Mutating a nanobody against a streptococcal diaminopimelate epimerase

The target is diaminopimelate epimerase from Streptococcus, possibly a single domain of it: MKEKIYHPQLEHSAKNMGSGGLEVLSTPALVAFMENLAYEVLQENLPKGQSSVGTQISIEHLAASPIHQTIRIQINEWKKDGRKHIFTLQAYANQTLLATAQHTRYIVDVERFLGKLS

The starting nanobody, numbered sequentially rather than by an antibody scheme: QVQLVESGGGLVQAGASLRLSCAASGSFSSDEVWFMGWYRQAPGKQRELVAAINLDEGTINYADSVKGRFTISRDRAKNMVYLQMNSLKPEDTAVYYCNFLLEKDTIVRPSWGQGTQVTVSS

In silico complex, binder last:
């Protein structure tokens, strides 16, 4: 089971990110941390020239946390269908469940992917 | 339920060769394995991918630092994966780990070995 510890800062607050008015950990920042973990898990197994891109994430942000509270994020399940990878994640503050998420990423060839944008 | 055991490490002089082996055992079908990789971790550094076979993509990939010197191969019938390491350099000194990624009913299950030490003296 892969997990990672995150240390949110004031820039990750709802107030500073513009997603709300309070100095609490924002939902968008938590989404970014969850994507980061899934990204790193895939990148560990990819050669140079390949990466992954997120195409979907759904989150249930179940409890608030103070902005400087240490957050532990873990992958609970990893599914694969070809280049499509689906992760189920949970985020915790100590023993309190803060959020659950499901996240989809696709493996891409970097040059081909970026070439289509230009 | 998959156990990986690495072997073949040791102390050698620069320029020598070693062949690492990774034996997979336990309750699984060889058809479930879709990725086999060798990784290494030097003291104070992060673990890095050295060589991998991706069966879904039909590809074999190497880190730039080992291209032309290392060769990954497998024996599907015996659930073995090998790393032939030629022209060894002191920079290759690390603990080498074997990794299999299995998939059954879409669910991915990673399995890691405990590692084998490779030390290359100058």
């Amino acid at each position: 089971m892969k997990e990672k510890i995150y240390h949110p800062q004031l820039e990750h607050s709802a107030k500073n990110m513009g997603s709300g008015g309070l100095e609490v950990l924002s939902t968008p920042a938590l989404v970014a941390f969850m994507e980061n973990l899934a990204y790193e898990v895939l990148q560990e197994n990819l050669p140079k020239g390949q990466s992954s891109v997120g195409t979907q994430i759904s989150i249930e942000h179940l409890a608030a946390s103070p902005i400087h509270q240490t957050i532990r994020i873990q992958i609970n399940e990893w599914k694969k269908d070809g280049r499509k990878h689906i992760f189920t994640l949970q985020a915790y503050a100590n023993q309190t469940l803060l959020a659950t998420a499901q996240h989809t990423r696709y493996i891409v060839d970097v040059e081909r992917f970026l070439g289509k944008l230009s | 339920q998959v156990q990986l055991v690495e072997s073949g490490g040791g102390l050698v002089q620069a320029g020598a060769s070693l062949r690492l082996s990774c034996a997979a055992s336990g309750s699984f079908s060889s058809d479930e394995v879709w990725f086999m990789g060798w990784y290494r971790q030097a003291p104070g550094k992060q673990r890095e991918l050295v060589a991998a076979i991706n069966l879904d993509e039909g590809t074999i990939n190497y880190a730039d630092s080992v291209k032309g010197r290392f060769t990954i191969s497998r024996d599907r019938a015996k659930n073995m994966v090998y790393l032939q390491m030629n022209s060894l350099k002191p920079e290759d000194t690390a603990v080498y780990y074997c990794n299999f990624l299995l998939e059954k009913d879409t669910i991915v299950r990673p399995s890691w070995g405990q590692g084998t030490q490779v030390t290359v003296s100058s």

Every structure and binding call here comes from prediction, and none from measurement.

V108I seems, in the prediction, to hurt binding badly. In the starting design, V108 of CDR3 makes a backbone hydrogen bond with target W78 and rests against W78, K79 and K80. With isoleucine, no reliable binding pose emerges. The mutation adds only one carbon, so the fit against this target strand may be very tight.

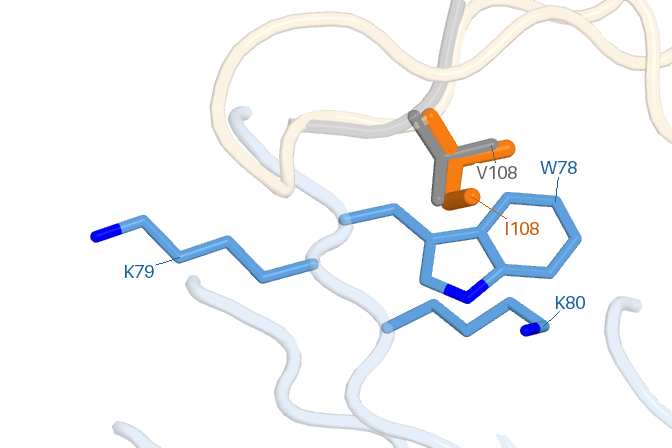
V108I beside target W78, K79 and K80, with the old side chain in gray, the new one in orange and the target's residues in blue. Dashes in these pictures mark polar contacts in a single prediction; only those that persist from model to model count as bonds in the text.

Owing to D56L, the modelled complex weakens sharply. D56 in CDR2 forms a salt bridge with target K80, and the leucine mutant cannot be placed on the target with any certainty. Leucine is similar in size but uncharged, which suggests that the lysine needs its acidic partner.

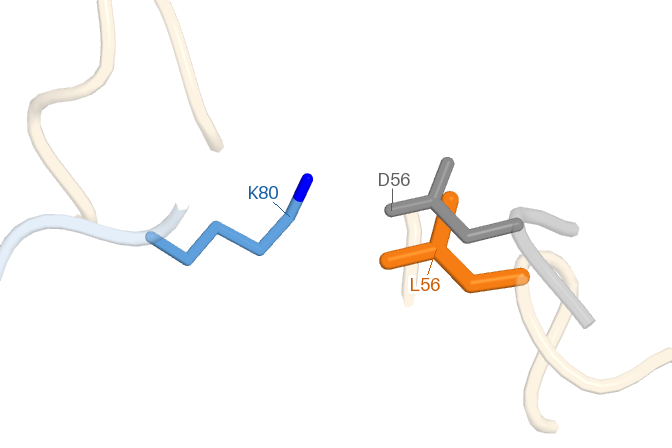
D56L beside target K80.

Where D56R+E57Y is made, predicted affinity falls steeply. Both CDR2 acids give up salt bridges, D56 with target K80 and E57 with target R83. Y57 finds target L46 and P47, but R56 puts a positive charge near K80. The nanobody shifts, and its Y39, N61 and D64 lose their holds on target N45, P47 and K48, respectively. Repulsion is a plausible cause, though the pair cannot separate the two mutations.

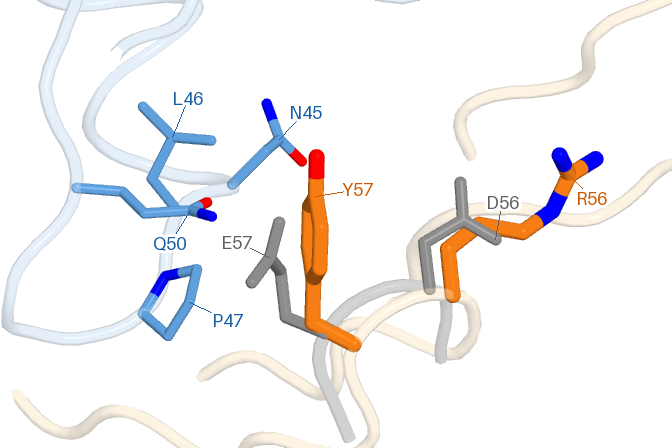
D56R+E57Y near target N45, L46, P47 and Q50, with the old binder laid onto the new pose.

The F35S mutant, built from the starting design, is predicted to be the stronger binder and becomes the incumbent. F35 in CDR1 leans on target N45, whereas serine hydrogen-bonds to it. The pose shifts, and the neighbouring binder W34 now reaches target N45, W78 and H85. The binder gives up the Y39 hydrogen bond to N45, the E57 salt bridge to R83 and the N61 contact with P47. I infer that a small polar residue suits the asparagine and leaves room for the tryptophan to settle.

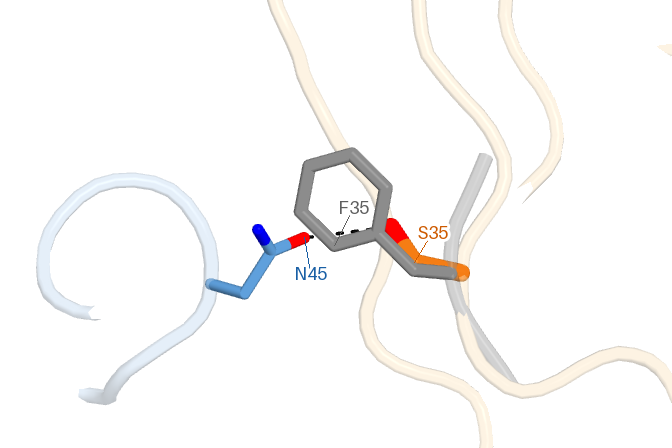
F35S beside target N45, with the old binder laid onto the new pose.

Computed affinity after L101Q is greatly reduced. In the incumbent, L101 of CDR3 lies against target W78, while glutamine only grazes W78 and N45. Two framework residues also let go, Y39 of target K2 and Q46 of target I5. A polar amide is probably a poor substitute for leucine against an indole ring.

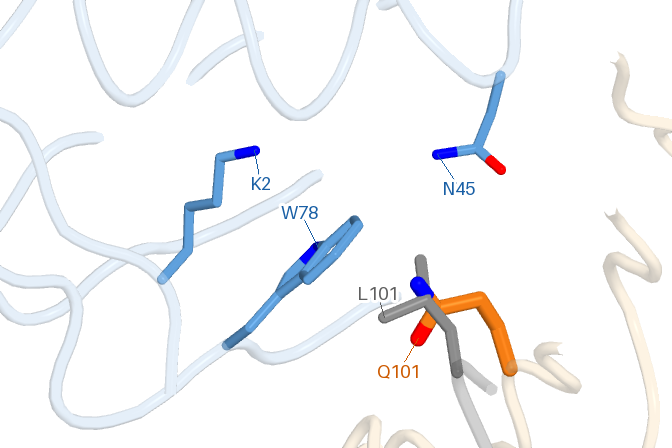
L101Q among target K2, N45 and W78.

E57Y on its own seems to help binding in the model, and it is carried forward with F35S. Since the pose shifted, E57 has had no salt bridge and only brushes target P47 and Q50. Tyrosine lies against target L46, P47 and I107, a nonpolar patch well suited to a ring. Binder N54 trades its hydrogen bond to the backbone of target N45 for side-chain contact, while binder E103 and P110 lose contacts with target K80 and K2. This casts suspicion on D56R in the earlier pair, although that mutant still had F35.

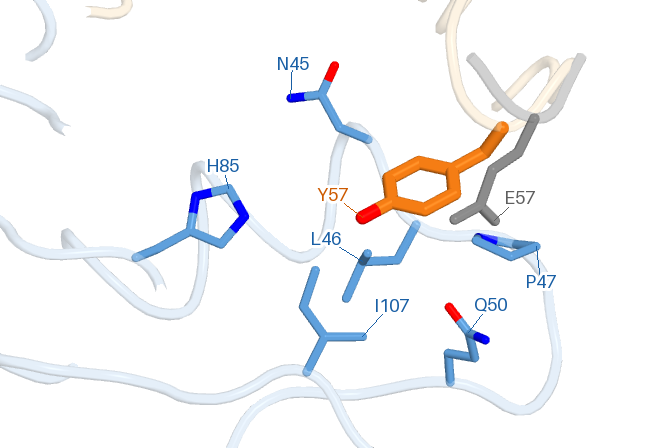
E57Y among target N45, L46, P47, Q50, H85 and I107.

With S35I+V108F, the predicted complex weakens drastically. S35 had a hydrogen bond to target N45, and V108 sat against target W78 and K80, bonded to the W78 backbone. The mutant yields no dependable pose. Isoleucine cannot make serine's bond, and phenylalanine enlarges a position where even isoleucine was disfavored, so either could be responsible.

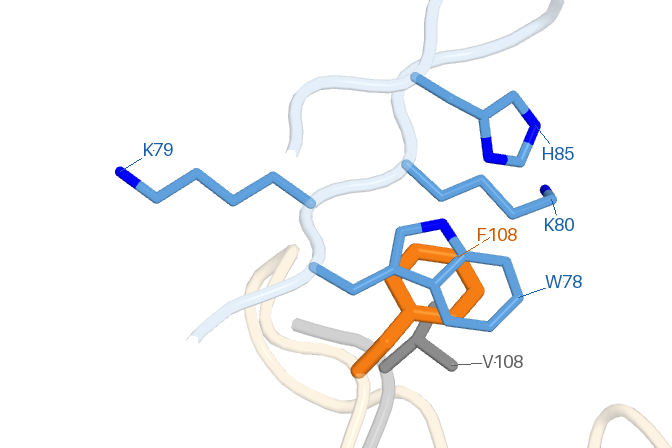
V108F near target W78, K79, K80 and H85, with the mutant laid onto the earlier design's pose.

Where W34Y+Y57E is made, modelled affinity slips. W34 spans target N45, W78, K80 and H85, but the smaller tyrosine reaches only W78 and K80. Glutamate at 57 keeps target P47 and loses L46 and I107, and binder N54 returns to bonding with the backbone of target N45. Both mutations shrink the aromatic surface at the interface, and their shares of the loss are unknown.

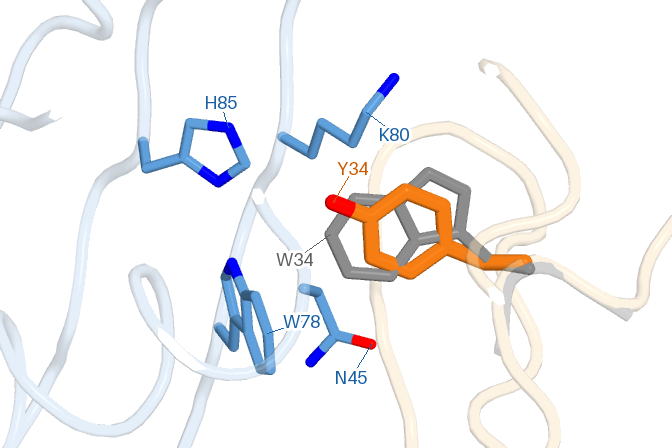
W34Y among target N45, W78, K80 and H85.

The N61S+E103K mutant is expected to bind more weakly than the incumbent. N61 in CDR2 hydrogen-bonds to the backbone of target E44 and L46, and the shorter serine reaches only E44. In CDR3, E103 has a salt bridge with target K80, whereas K103 merely lies alongside it. Binder Y57 gains target N45, but V108 loses target K80 and P110 loses target M1. The missing hydrogen bond, the reversed charge or both may be to blame.

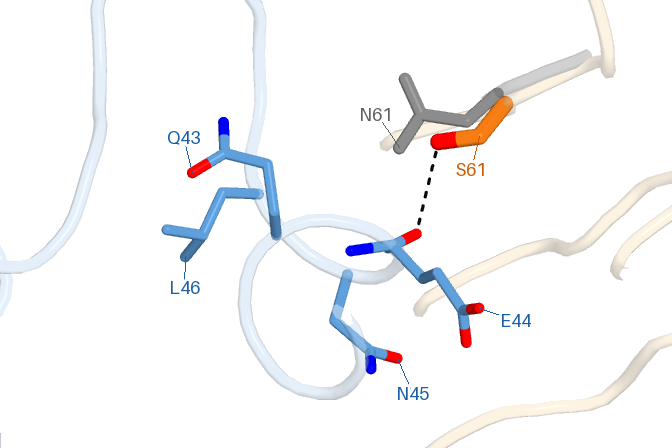
N61S near target Q43, E44, N45 and L46.

Predicted affinity after N54R is much reduced. N54 in CDR2 nestles against target N45 and hydrogen-bonds to it, while arginine bonds only to its backbone. The binder also loses the D56 salt bridge to target K80 and the Y57 contact with target L46. A long, positive side chain apparently disturbs its neighbours in the loop.

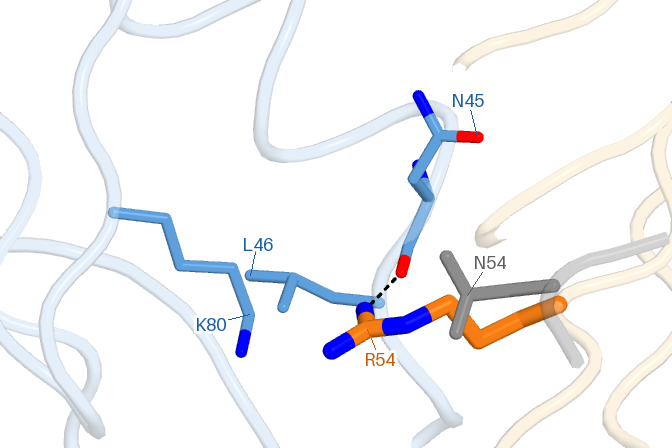
N54R near target N45, L46 and K80.

N99R seems, by computation, to hurt binding severely. N99, at the base of CDR3, hydrogen-bonds to target K2, and arginine instead forms a salt bridge with target E44. That looks like a fair trade, and the contacts do not explain so large a drop. A new salt bridge evidently need not improve a design.

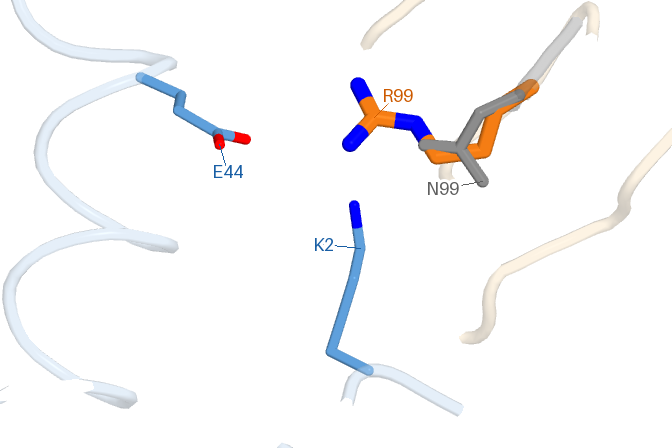
N99R with target K2 and E44.

Owing to S35T+L101Q, the modelled complex weakens greatly. Threonine keeps serine's hydrogen bond to target N45 and adds some packing there. Q101 again gives up leucine's firm contact with target W78, only skimming it, K2 and N45. Binder N99 loses its bond to target K2, and P110 leaves target M1. L101Q alone was enough for a large loss, so this says little about threonine except that it offers no rescue.

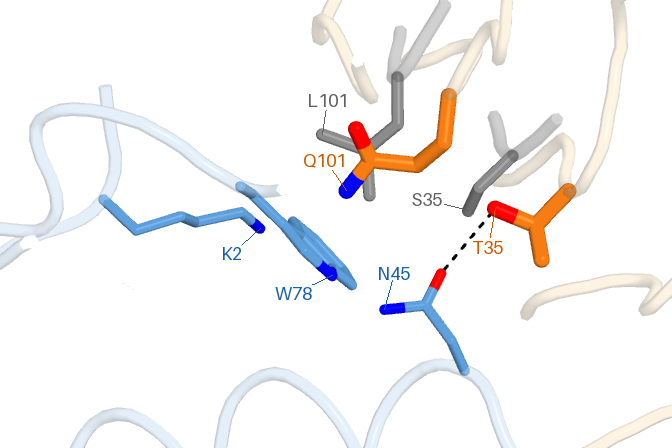
S35T+L101Q among target K2, N45 and W78.

Where N54W+Y57L is made, predicted affinity plunges. The incumbent uses N54 to bond with target N45 and Y57 to cover target L46, P47 and I107, but the mutant has no trustworthy pose to inspect. Tryptophan may be too bulky at 54, or leucine too small at 57.

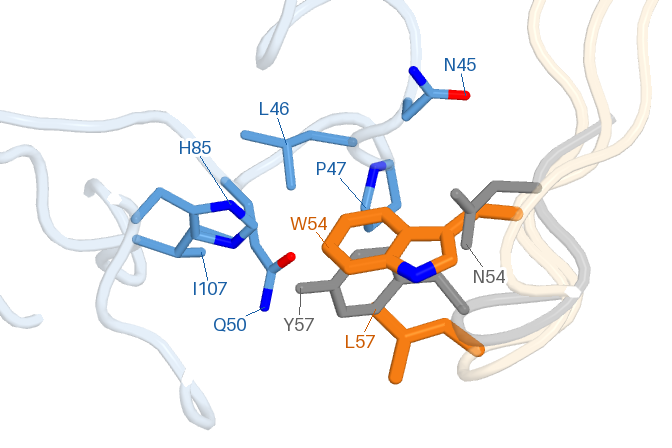
N54W+Y57L near target N45, L46, P47, Q50, H85 and I107.

The N54L+T59E mutant is predicted to be neither stronger nor weaker than the incumbent, which stays. Leucine loses the hydrogen bond to target N45 but lies against N45, L46 and P47. At 59, also in CDR2, glutamate touches target P47 as threonine did. Binder Y57 gains a hydrogen bond to target Q50, and L101 reaches target N45. Packing may make up for the lost bond, which would mean that size matters more than polarity at 54.

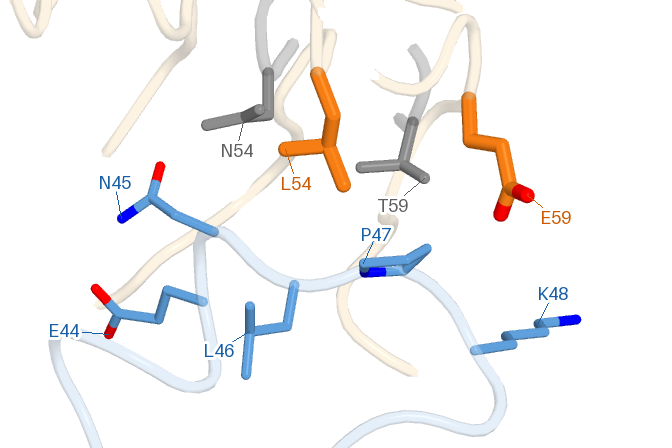
N54L+T59E near target E44, N45, L46, P47 and K48.

Computed affinity after W34V is sharply reduced. Tryptophan bridges target N45, W78, K80 and H85, while valine keeps no consistent contact with the target. Binder N54 also falls back to the backbone of N45. Taken with the tyrosine mutant, this suggests that the site needs the breadth of an indole.

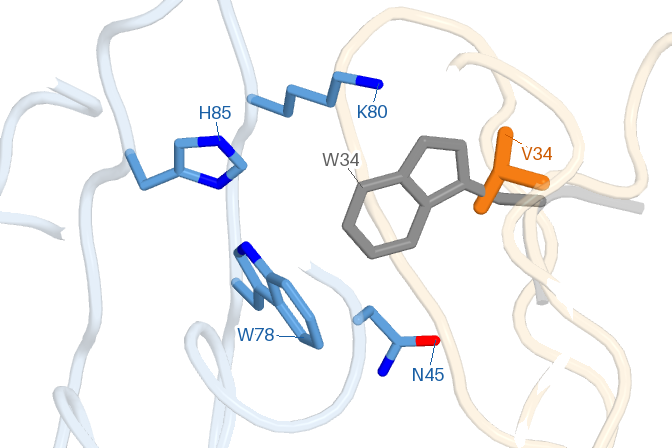
W34V among target N45, W78, K80 and H85.

G58R+T106G seems to help binding in the prediction, and the mutant becomes the incumbent. Position 58 in CDR2 has no lasting target contact as either glycine or arginine. Position 106 in CDR3 bonds backbone to backbone with target K80, which glycine does just as threonine did. Binder E103 loses its salt bridge to K80, though it stays in touch. These contacts do not account for the gain, and neither mutation can be credited alone.

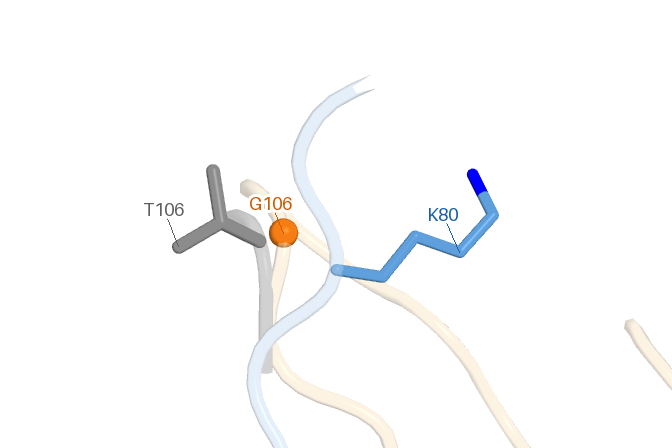
T106G beside target K80.

The best design overall is F35S+E57Y+G58R+T106G, predicted to bind far better than the start and with a confidently modelled interface: QVQLVESGGGLVQAGASLRLSCAASGSFSSDEVWSMGWYRQAPGKQRELVAAINLDYRTINYADSVKGRFTISRDRAKNMVYLQMNSLKPEDTAVYYCNFLLEKDGIVRPSWGQGTQVTVSS

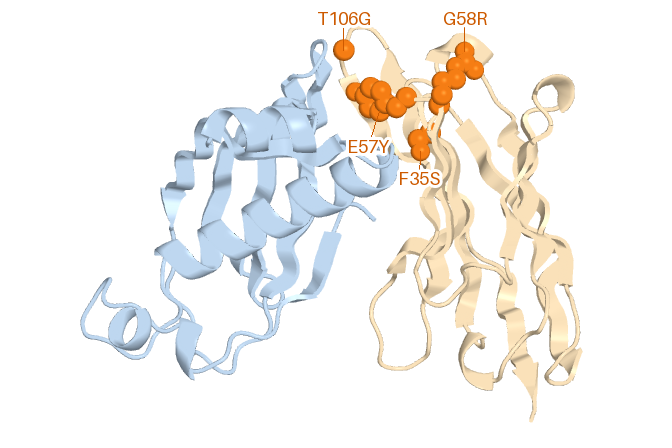
The whole final complex, with the target in pale blue, the binder in pale orange and the side chains that differ from the start as orange spheres.

The predictions favor a binder that holds two neighbouring parts of this target, the stretch from E44 to P47 and the strand from W78 to K80, with tryptophan at binder position 34 spanning them. For the first, they favor a small hydrogen-bonding residue at 35 and a medium-sized one at 54, both facing target N45, and tyrosine at 57 over target L46, P47 and I107. Asparagine at 61 bonds to the backbone of this stretch, though it was changed only in a pair. For the second, they favor leucine at 101 against target W78, valine at 108, backbone hydrogen bonds from 106 and 108, and an acid at 56 facing target K80. The salt bridge from binder E103 appears dispensable, and R58 and G106 are supported only together.

The predictions argue against enlarging V108, shrinking W34, making L101 polar, removing or reversing the charge of D56, and placing arginine at 54 or 99.